The target is [ribosomal protein bS18]-alanine N-acetyltransferase from an Oscillospiraceae bacterium.

Target sequence: MDIVMTHLTEDYLHSLAELEKQCFVTPWTLAMFAGELTNPVTEYRLLVDGKTPVAYMGLWCVADEGQITNVAVHPAYRRRGLAKRLIQYFIDYARDKNLSCLTLEVRESNEAAQALYKKMGFTVVGRRNRYYEGKEDAILMTLFLHEAP

Starting binder sequence: MSEELEEIERIFRYFLNFFENAAKEKGIDVEEDIKEIKAEMEKYVEAGDPEALKKFLVEAIRRIRRRIFQNEV

This is the structural model for those sequences.
């Protein structure tokens, strides 16, 4: 079965909220995803197996900076390059939009995600103490897109 | 006030409204955070420096996002 990339639509909201619950300790609610449908500076892409979302990534364009909101891959679909597909799509998207960078927060303990982002050109730029559940630090990572020599 | 400054301010106010609504749904009080950000934004608008305003807004959005959302990547 081919896994296809598609846009976020109202039809996907419920199943996306269910995917979110399987991926995160403090998931976004259905209403929060619904709010993103009407936000003119957001962009979301889903990877679907049939009609079921199995991964997604979101982006907020704030001035010339792309702030990645969430990246999620269903546990049963991990290690198939789905996160890399989404990240690469949004790198290309950000270049097309002339954004100066993409930035994100990731759990200190999520070494696999950090390694993937480093491989794709993100660098560590900071740390937020006790960001996750008031207990775990976030590592801030940024991909700089229009650096001049 | 330039058109660039007005446009940046309009976009930022849109994000603040989004954050207020999201915080209300989650039962998180961001009223003081929003008030402080708006007051600081006005200083940058009065200074008439669109690049400084952009830099401020990027950081302000990150800061309030942390209060409302603790999502992973």
């Amino acid at each position: 079965m081919d896994i296809v990339m598609t846009h976020l639509t109202e039809d996907y909201l419920h199943s996306l909220a269910e995917l979110e619950k399987q991926c995160f300790v403090t998931p976004w609610t259905l209403a929060m995803f619904a709010g993103e449908l009407t936000n003119p500076v957001t962009e979301y892409r889903l990877l679907v197996d049939g009609k079921t979302p199995v991964a997604y990534m979101g982006l907020w364009c704030v001035a010339d900076e792309g702030q990645i909101t969430n990246v999620a891959v269903h546990p049963a679909y991990r290690r198939r390059g789905l996160a890399k597909r989404l990240i690469q799509y949004f790198i290309d998207y950000a270049r097309d939009k002339n954004l100066s960078c993409l930035t994100l927060e990731v759990r200190e303990s999520n070494e696999a995600a950090q390694a993937l982002y480093k491989k794709m050109g993100f660098t560590v730029v900071g740390r937020r103490n006790r960001y996750y559940e008031g207990k775990e630090d976030a590592i801030l990572m940024t991909l700089f897109l229009h650096e001049a020599p | 006030m330039s058109e660039e400054l007005e446009e940046i301010e309009r976009i930022f106010r849109y994000f603040l409204n989004f954050f207020e609504n999201a915080a209300k749904e989650k039962g998180i009080d961001v009223e003081e955070d929003i008030k402080e950000i708006k007051a600081e934004m006005e200083k940058y608008v009065e200074a008439g420096d669109p690049e400084a305003l952009k830099k401020f807004l990027v950081e302000a959005i990150r800061r309030i996002r942390r209060r409302i959302f603790q999502n992973e990547v």

The structures and changes in binding described here all come from computation, so they are plausible estimates and have not been measured.

The first variant carries R63->D in the binder's third helix, where the arginine has no lasting contact with the target. Predicted binding is essentially unchanged. D63 forms a salt bridge with the target's R128, but the pairing may gain little because both charges must give up some contact with water. The starting design remains the parent sequence, the best design so far, on which each variant is built and against which it is judged.

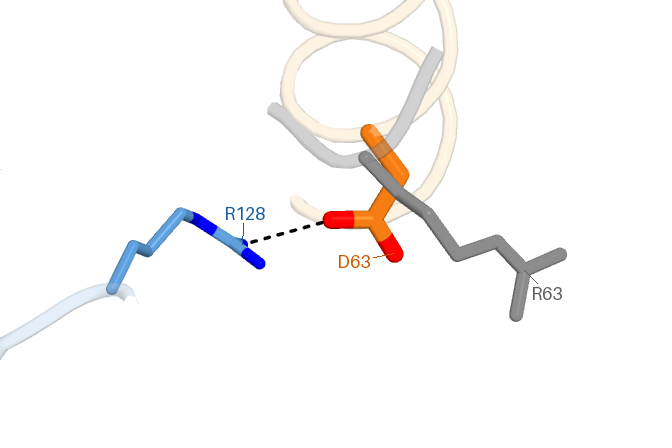
R63->D beside target R128, with the old side chain in gray, the new one in orange and target residues in blue. Here and below, any dashes link polar atoms that lie close in one sampled model; some don't hold up in repeat predictions, and the text doesn't count them.

Y14->F removes the hydroxyl from a tyrosine in the binder's first helix that rests against the target's loop residues N39 and P40. The substitution is predicted to leave binding about where it was, and it is not kept. Phenylalanine retains those contacts and also reaches target T38, suggesting that the ring does the work here.

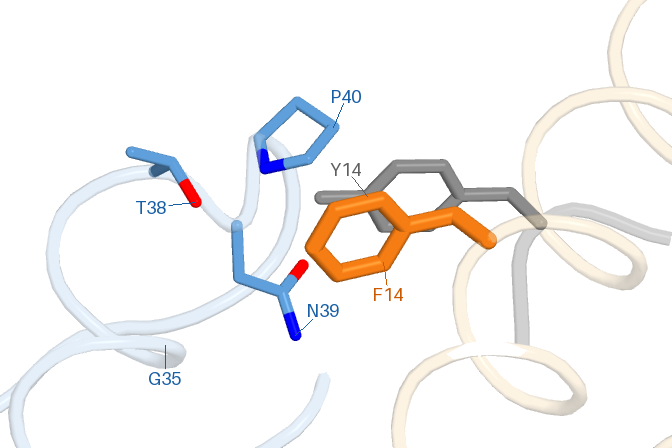
Y14->F with target G35, T38, N39 and P40.

K26->M/V58->A alters both of the binder's contacting helices. K26, in the first, lies against target M32, while V58, in the third, touches target E65. Together they are predicted to boost binding greatly, and this variant becomes the parent sequence. M26 stays on M32, and A58 meets target V62 and hydrogen bonds through its backbone to target Q67. Nearby, binder R62 settles against Q67, and binder R66 gains a salt bridge with target E105 and contact with L140. An uncharged methionine plausibly suits M32 better, and the small alanine may let the third helix sit closer, though neither substitution is tested alone.

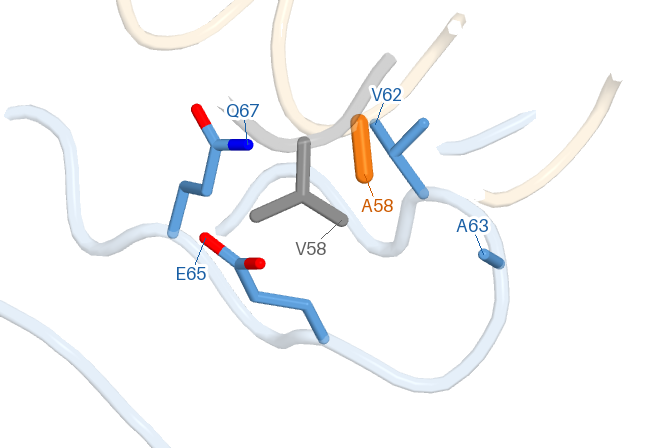
V58->A with target V62, A63, E65 and Q67.

K54->F places an aromatic ring in the third helix, where the lysine touches target A63. Binding is predicted to diminish sharply. F54 contacts both V62 and A63 of the target, but the binder shifts, taking its R65 off target W60 and its R66 away from E105 and L140. The rigid ring probably wins local contact at the expense of the fit farther along the helix.

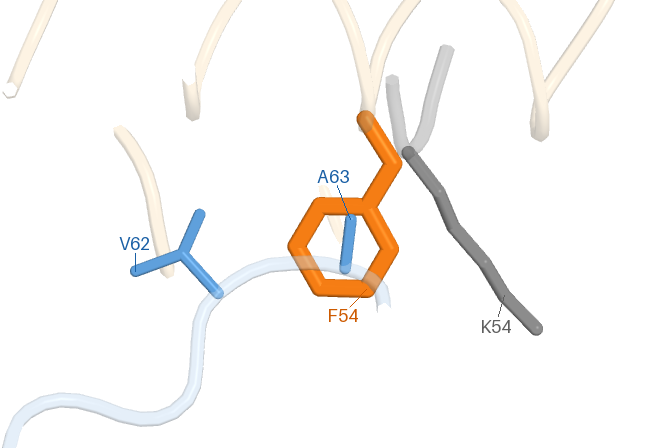
K54->F with target V62 and A63.

In the first helix, E25->D shortens a glutamate that hydrogen bonds to target T29. The prediction shows no appreciable change in binding, so the parent sequence stands. D25 only grazes target T29, A31 and M32, which suggests that the hydrogen bond contributes little.

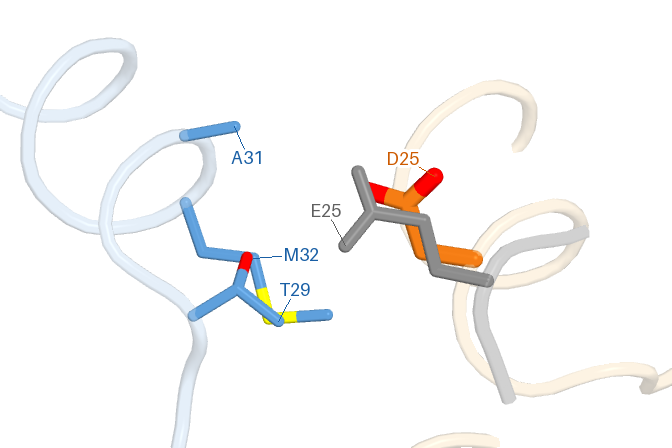
E25->D with target T29, A31 and M32.

The next variant, I61->H, changes a third-helix isoleucine that sits on the target's strand residues W60 and V62. It is predicted to diminish binding severely. The binder no longer has a reliable placement, so there are no new contacts to interpret. A polar, flat histidine is presumably a poor replacement for a branched hydrocarbon on this greasy patch.

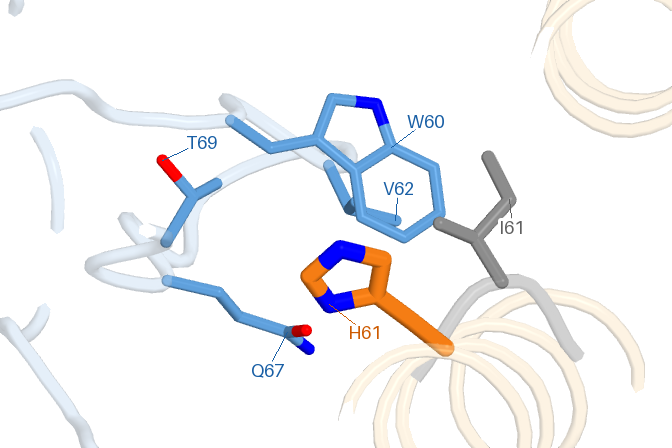
I61->H with target W60, V62, Q67 and T69.

Y14->L/E72->D pairs the first helix with the binder's C-terminal tail. Y14 lies against target N39 and P40 and, in this parent sequence, hydrogen bonds to the backbone of G35. E72 forms a salt bridge with target R107, touches F24 and Y132, and makes backbone hydrogen bonds with N70 and V71. The pair is predicted to diminish binding. L14 holds only P40, while D72 stays near F24 and bonds to the backbone of R107 but loses the salt bridge. Binder R66 also loses E105 and L140. Both replacements may be too short, and their separate effects cannot be told apart.

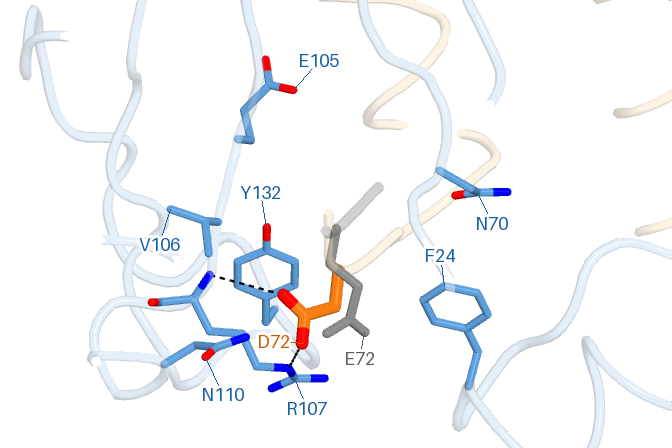
E72->D with target F24, N70, R107 and Y132.

F69->M/Q70->G changes the beginning of the tail. F69 nestles against target W28 and M32, with its backbone bonded to Y131, and Q70 lies along target Y132 and hydrogen bonds to the backbone of E133. A large drop in binding is predicted. M69 touches W28, M32 and W60, but G70 makes only glancing contact, and binder N71 and E72 lose backbone bonds to the target. Losing the ring and adding a flexible glycine could each loosen the tail.

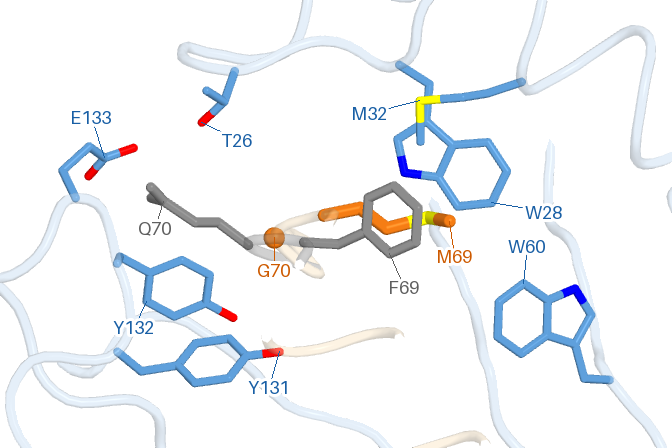
F69->M/Q70->G with target W28, M32, W60, Y131, Y132 and E133.

F15->S replaces a first-helix phenylalanine that spans target V41, W60 and V62. This is predicted to diminish binding substantially. Serine reaches only W60, and although binder F12 now touches V62, binder L57 loses V62 and R65 loses W60. The small polar side chain likely leaves a gap in the hydrophobic center of the interface.

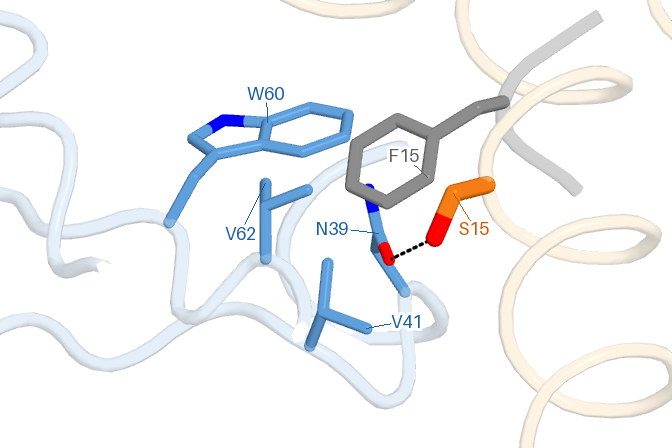
F15->S with target N39, V41, W60 and V62.

A22->F/E72->K enlarges a first-helix alanine facing target M32 and reverses the charge of the tail glutamate paired with target R107. Predicted binding falls steeply. F22 reaches target W28 as well as M32, but binder F18 loses W28. K72 pairs with target E20 instead of R107, and binder R66 loses its hold on E105 and L140. Crowding at position 22 and repulsion between lysine and R107 are both plausible causes.

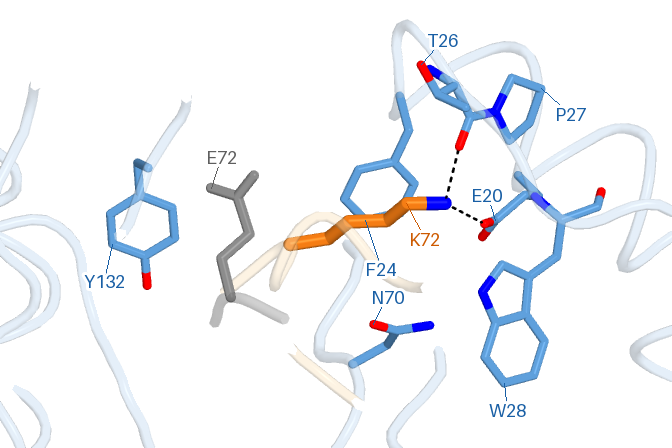
E72->K with target E20, F24, T26 and N70.

N71->A trims a tail asparagine whose side chain touches target T69 and hydrogen bonds to its backbone, while its own backbone bonds to target Y131 and Y132. The substitution is predicted to diminish binding. A71 merely brushes the target, and the neighbors suffer too: binder E72 loses its bond to N70 and contact with Y132, and binder V73 leaves L104. The side chain at 71 seems to help seat the whole tail.

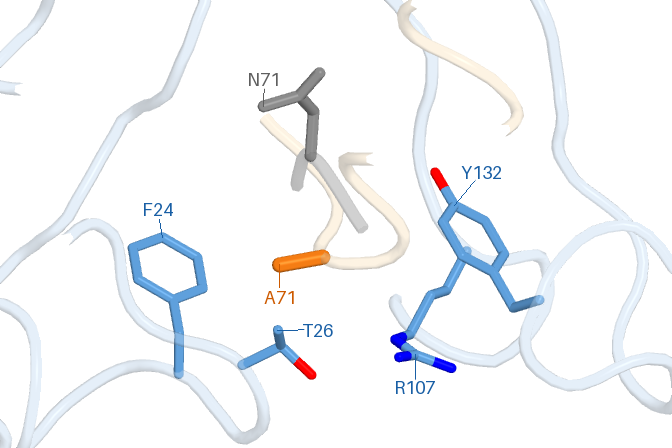
N71->A, with the old binder overlaid on the new pose, near target F24, T26, R107 and Y132.

In F18->W/R65->K, the first-helix F18 starts out against target W28, M32 and W60. The third-helix R65 lies on W60, hydrogen bonds to target Q67 and forms a salt bridge with E105. The combination is predicted to diminish binding heavily. W18 gains a hydrogen bond to target E36 but gives up M32, and K65 keeps only the salt bridge. The binder shifts, pulling its I11 off target V41 and its F19 off W60. Tryptophan may be too bulky, and lysine lacks the flat, multiply bonding head of arginine, so either could be responsible.

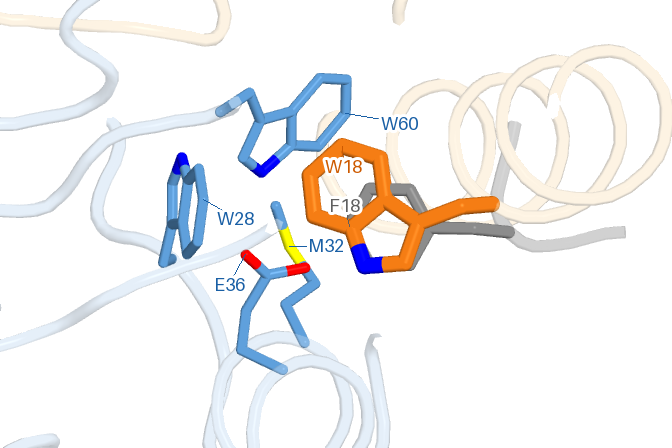
F18->W with target W28, M32, E36 and W60.

L57->F/R66->Q lies entirely in the third helix. L57 touches target V62, and R66 forms a salt bridge with target E105 while resting against R128, Y131 and L140. These substitutions are predicted to diminish binding. F57 adds contact with target A63, and Q66 hydrogen bonds to E105 and R128 but no longer reaches L140. In the tail, binder Q70 loses its bond to E133 and E72 lies less snugly against R107. Either the extra bulk at 57 or the smaller, neutral side chain at 66 may disturb how the helix presents the tail.

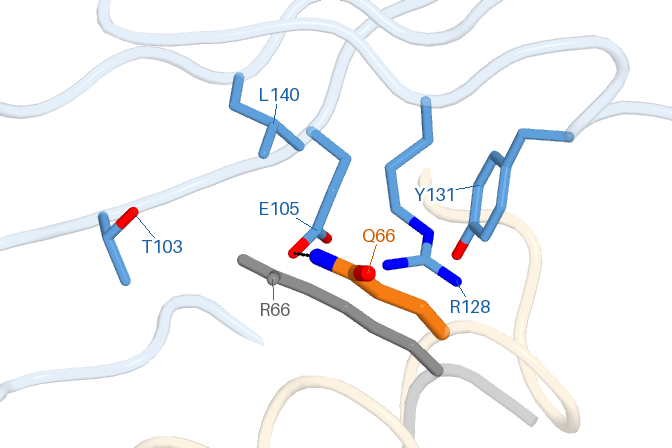
R66->Q with target E105, R128, Y131 and L140.

Y14->F is now made in the parent sequence containing M26 and A58, where the tyrosine contacts target N39 and P40 and bonds to the backbone of G35. Here it is predicted to boost binding, and it is carried forward. F14 lies against target T38, N39 and P40, and binder F18 gains contact with G35, although binder F15 loses V62 and K54 loses A63. Removing the hydroxyl may let the first helix settle more closely in this background. The same substitution is neutral in the starting design, so its value appears to depend on the rest of the binder.

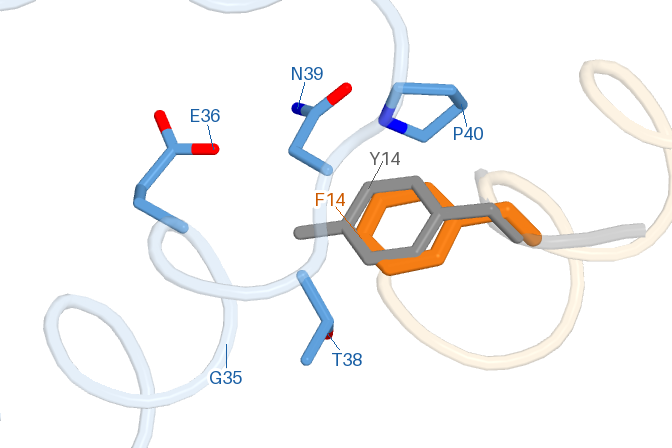
Y14->F with target G35, E36, T38, N39 and P40.

R66->Y/N71->W introduces aromatic side chains in place of the arginine paired with target E105 and the asparagine bonded to target T69. Binding is predicted to hold roughly steady, and the variant is not adopted. Y66 hydrogen bonds to E105 and stays against R128 and Y131. W71 spreads across target W28, W60, I68, T69 and N70 while preserving the backbone bonds to Y131 and Y132. Broad packing may make up for the lost polar interactions, or one substitution may offset the other.

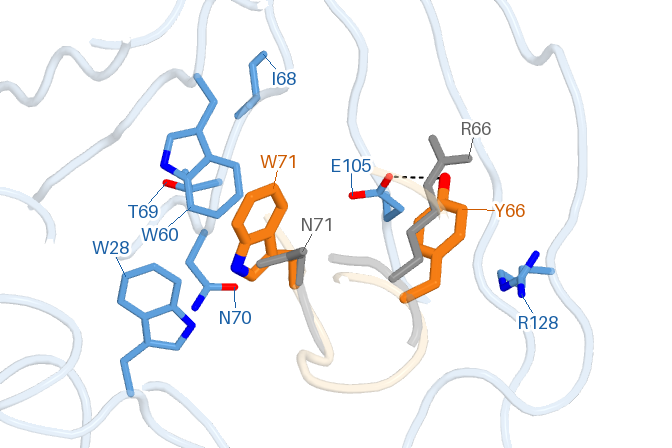
R66->Y/N71->W with target W28, W60, T69, E105 and R128.

F69->M/N71->A combines two tail substitutions, removing the ring that lies on target W28 and M32 and the amide that bonds to T69. The variant is predicted to diminish binding greatly. M69 moves over to target Y131 and Y132, and A71 has no persistent contact. Binder R65 loses its bond to Q67, and R66 loses E105 and L140. The tail appears to come unseated, disturbing the adjoining helix.

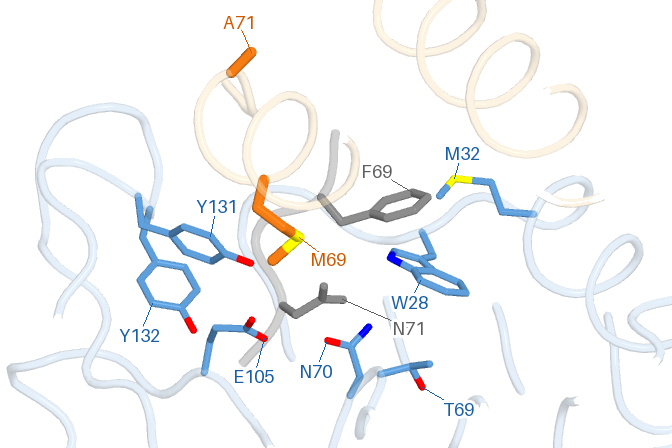
F69->M/N71->A with target W28, M32, T69, Y131 and Y132.

V73->A shrinks the binder's C-terminal residue, which sits among target V71, L104, V106 and Y117. A boost in binding is predicted, and the variant becomes the parent sequence. A73 gives up V106 but keeps the other contacts and gains a backbone-to-backbone hydrogen bond with target E105. The smaller side chain probably lets the main chain come close enough to pair with the target's strand.

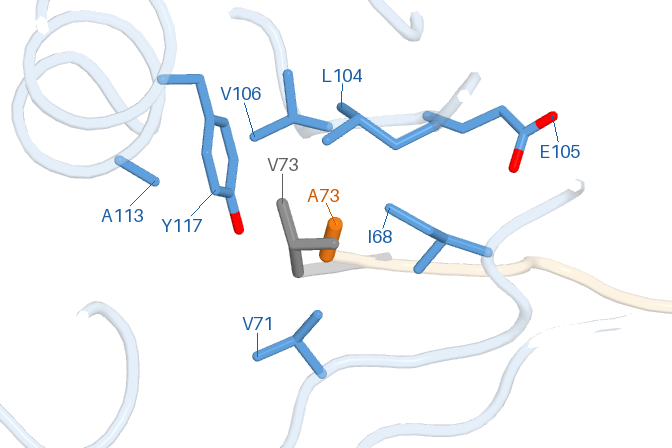
V73->A with target V71, L104, E105, V106 and Y117.

F69->M is then made alone, replacing the tail phenylalanine that rests on target W28 and M32 and bonds through its backbone to Y131. It is predicted to diminish binding sharply. M69 keeps those contacts, and binder Q70 and N71 even gain contacts with target T26 and W28, so the contacts do not explain the result. A rigid aromatic ring may fit beside W28 better than a flexible chain, which would agree with the large losses in both earlier variants containing M69.

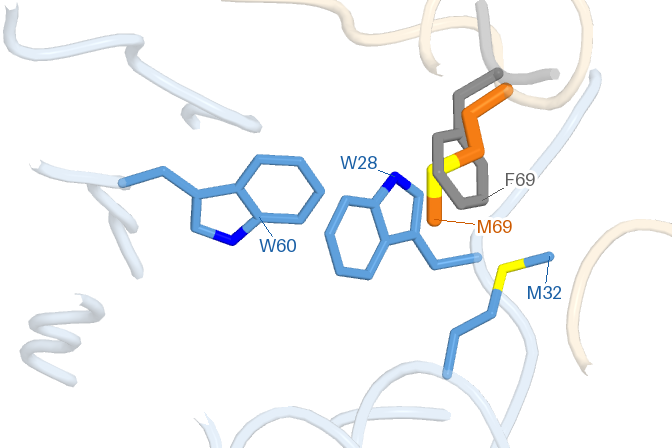
F69->M with target W28, M32 and W60.

The best design overall carries Y14->F/K26->M/V58->A/V73->A. It has a confidently modelled interface and is predicted to bind far better than the starting design.

Final binder sequence: MSEELEEIERIFRFFLNFFENAAKEMGIDVEEDIKEIKAEMEKYVEAGDPEALKKFLAEAIRRIRRRIFQNEA

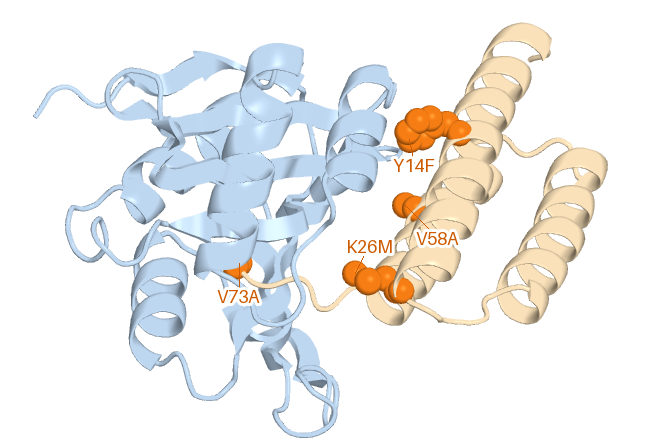
The final complex, with the target in pale blue, the binder in pale orange and side chains that differ from the start as orange spheres.

The predictions favor a binder that covers the target's hydrophobic surface at W28, M32, V41, W60 and V62. Binder F15, I61 and F69 have the clearest support, since serine, histidine and methionine, respectively, each cause a large predicted loss on their own. F18 shares this surface, and phenylalanine at 14 suits the target's loop from T38 to P40. Methionine at 26 and alanine at 58 are favored as a pair.

On the polar side, the favored design keeps binder R65 and R66 near target E105, and binder E72 against target R107, although those positions are only tested in combinations and tyrosine at 66 is tolerated alongside W71. The tail appears to need a side chain at 71 large enough to anchor it, and does better with alanine than valine at 73. The predictions argue against an aromatic ring at 54 and, less certainly, against extra bulk at 18, 22 or 57, glycine at 70, or a shorter or positive residue at 72. Adding a salt bridge at 63 or giving up the hydrogen bond at 25 makes little predicted difference.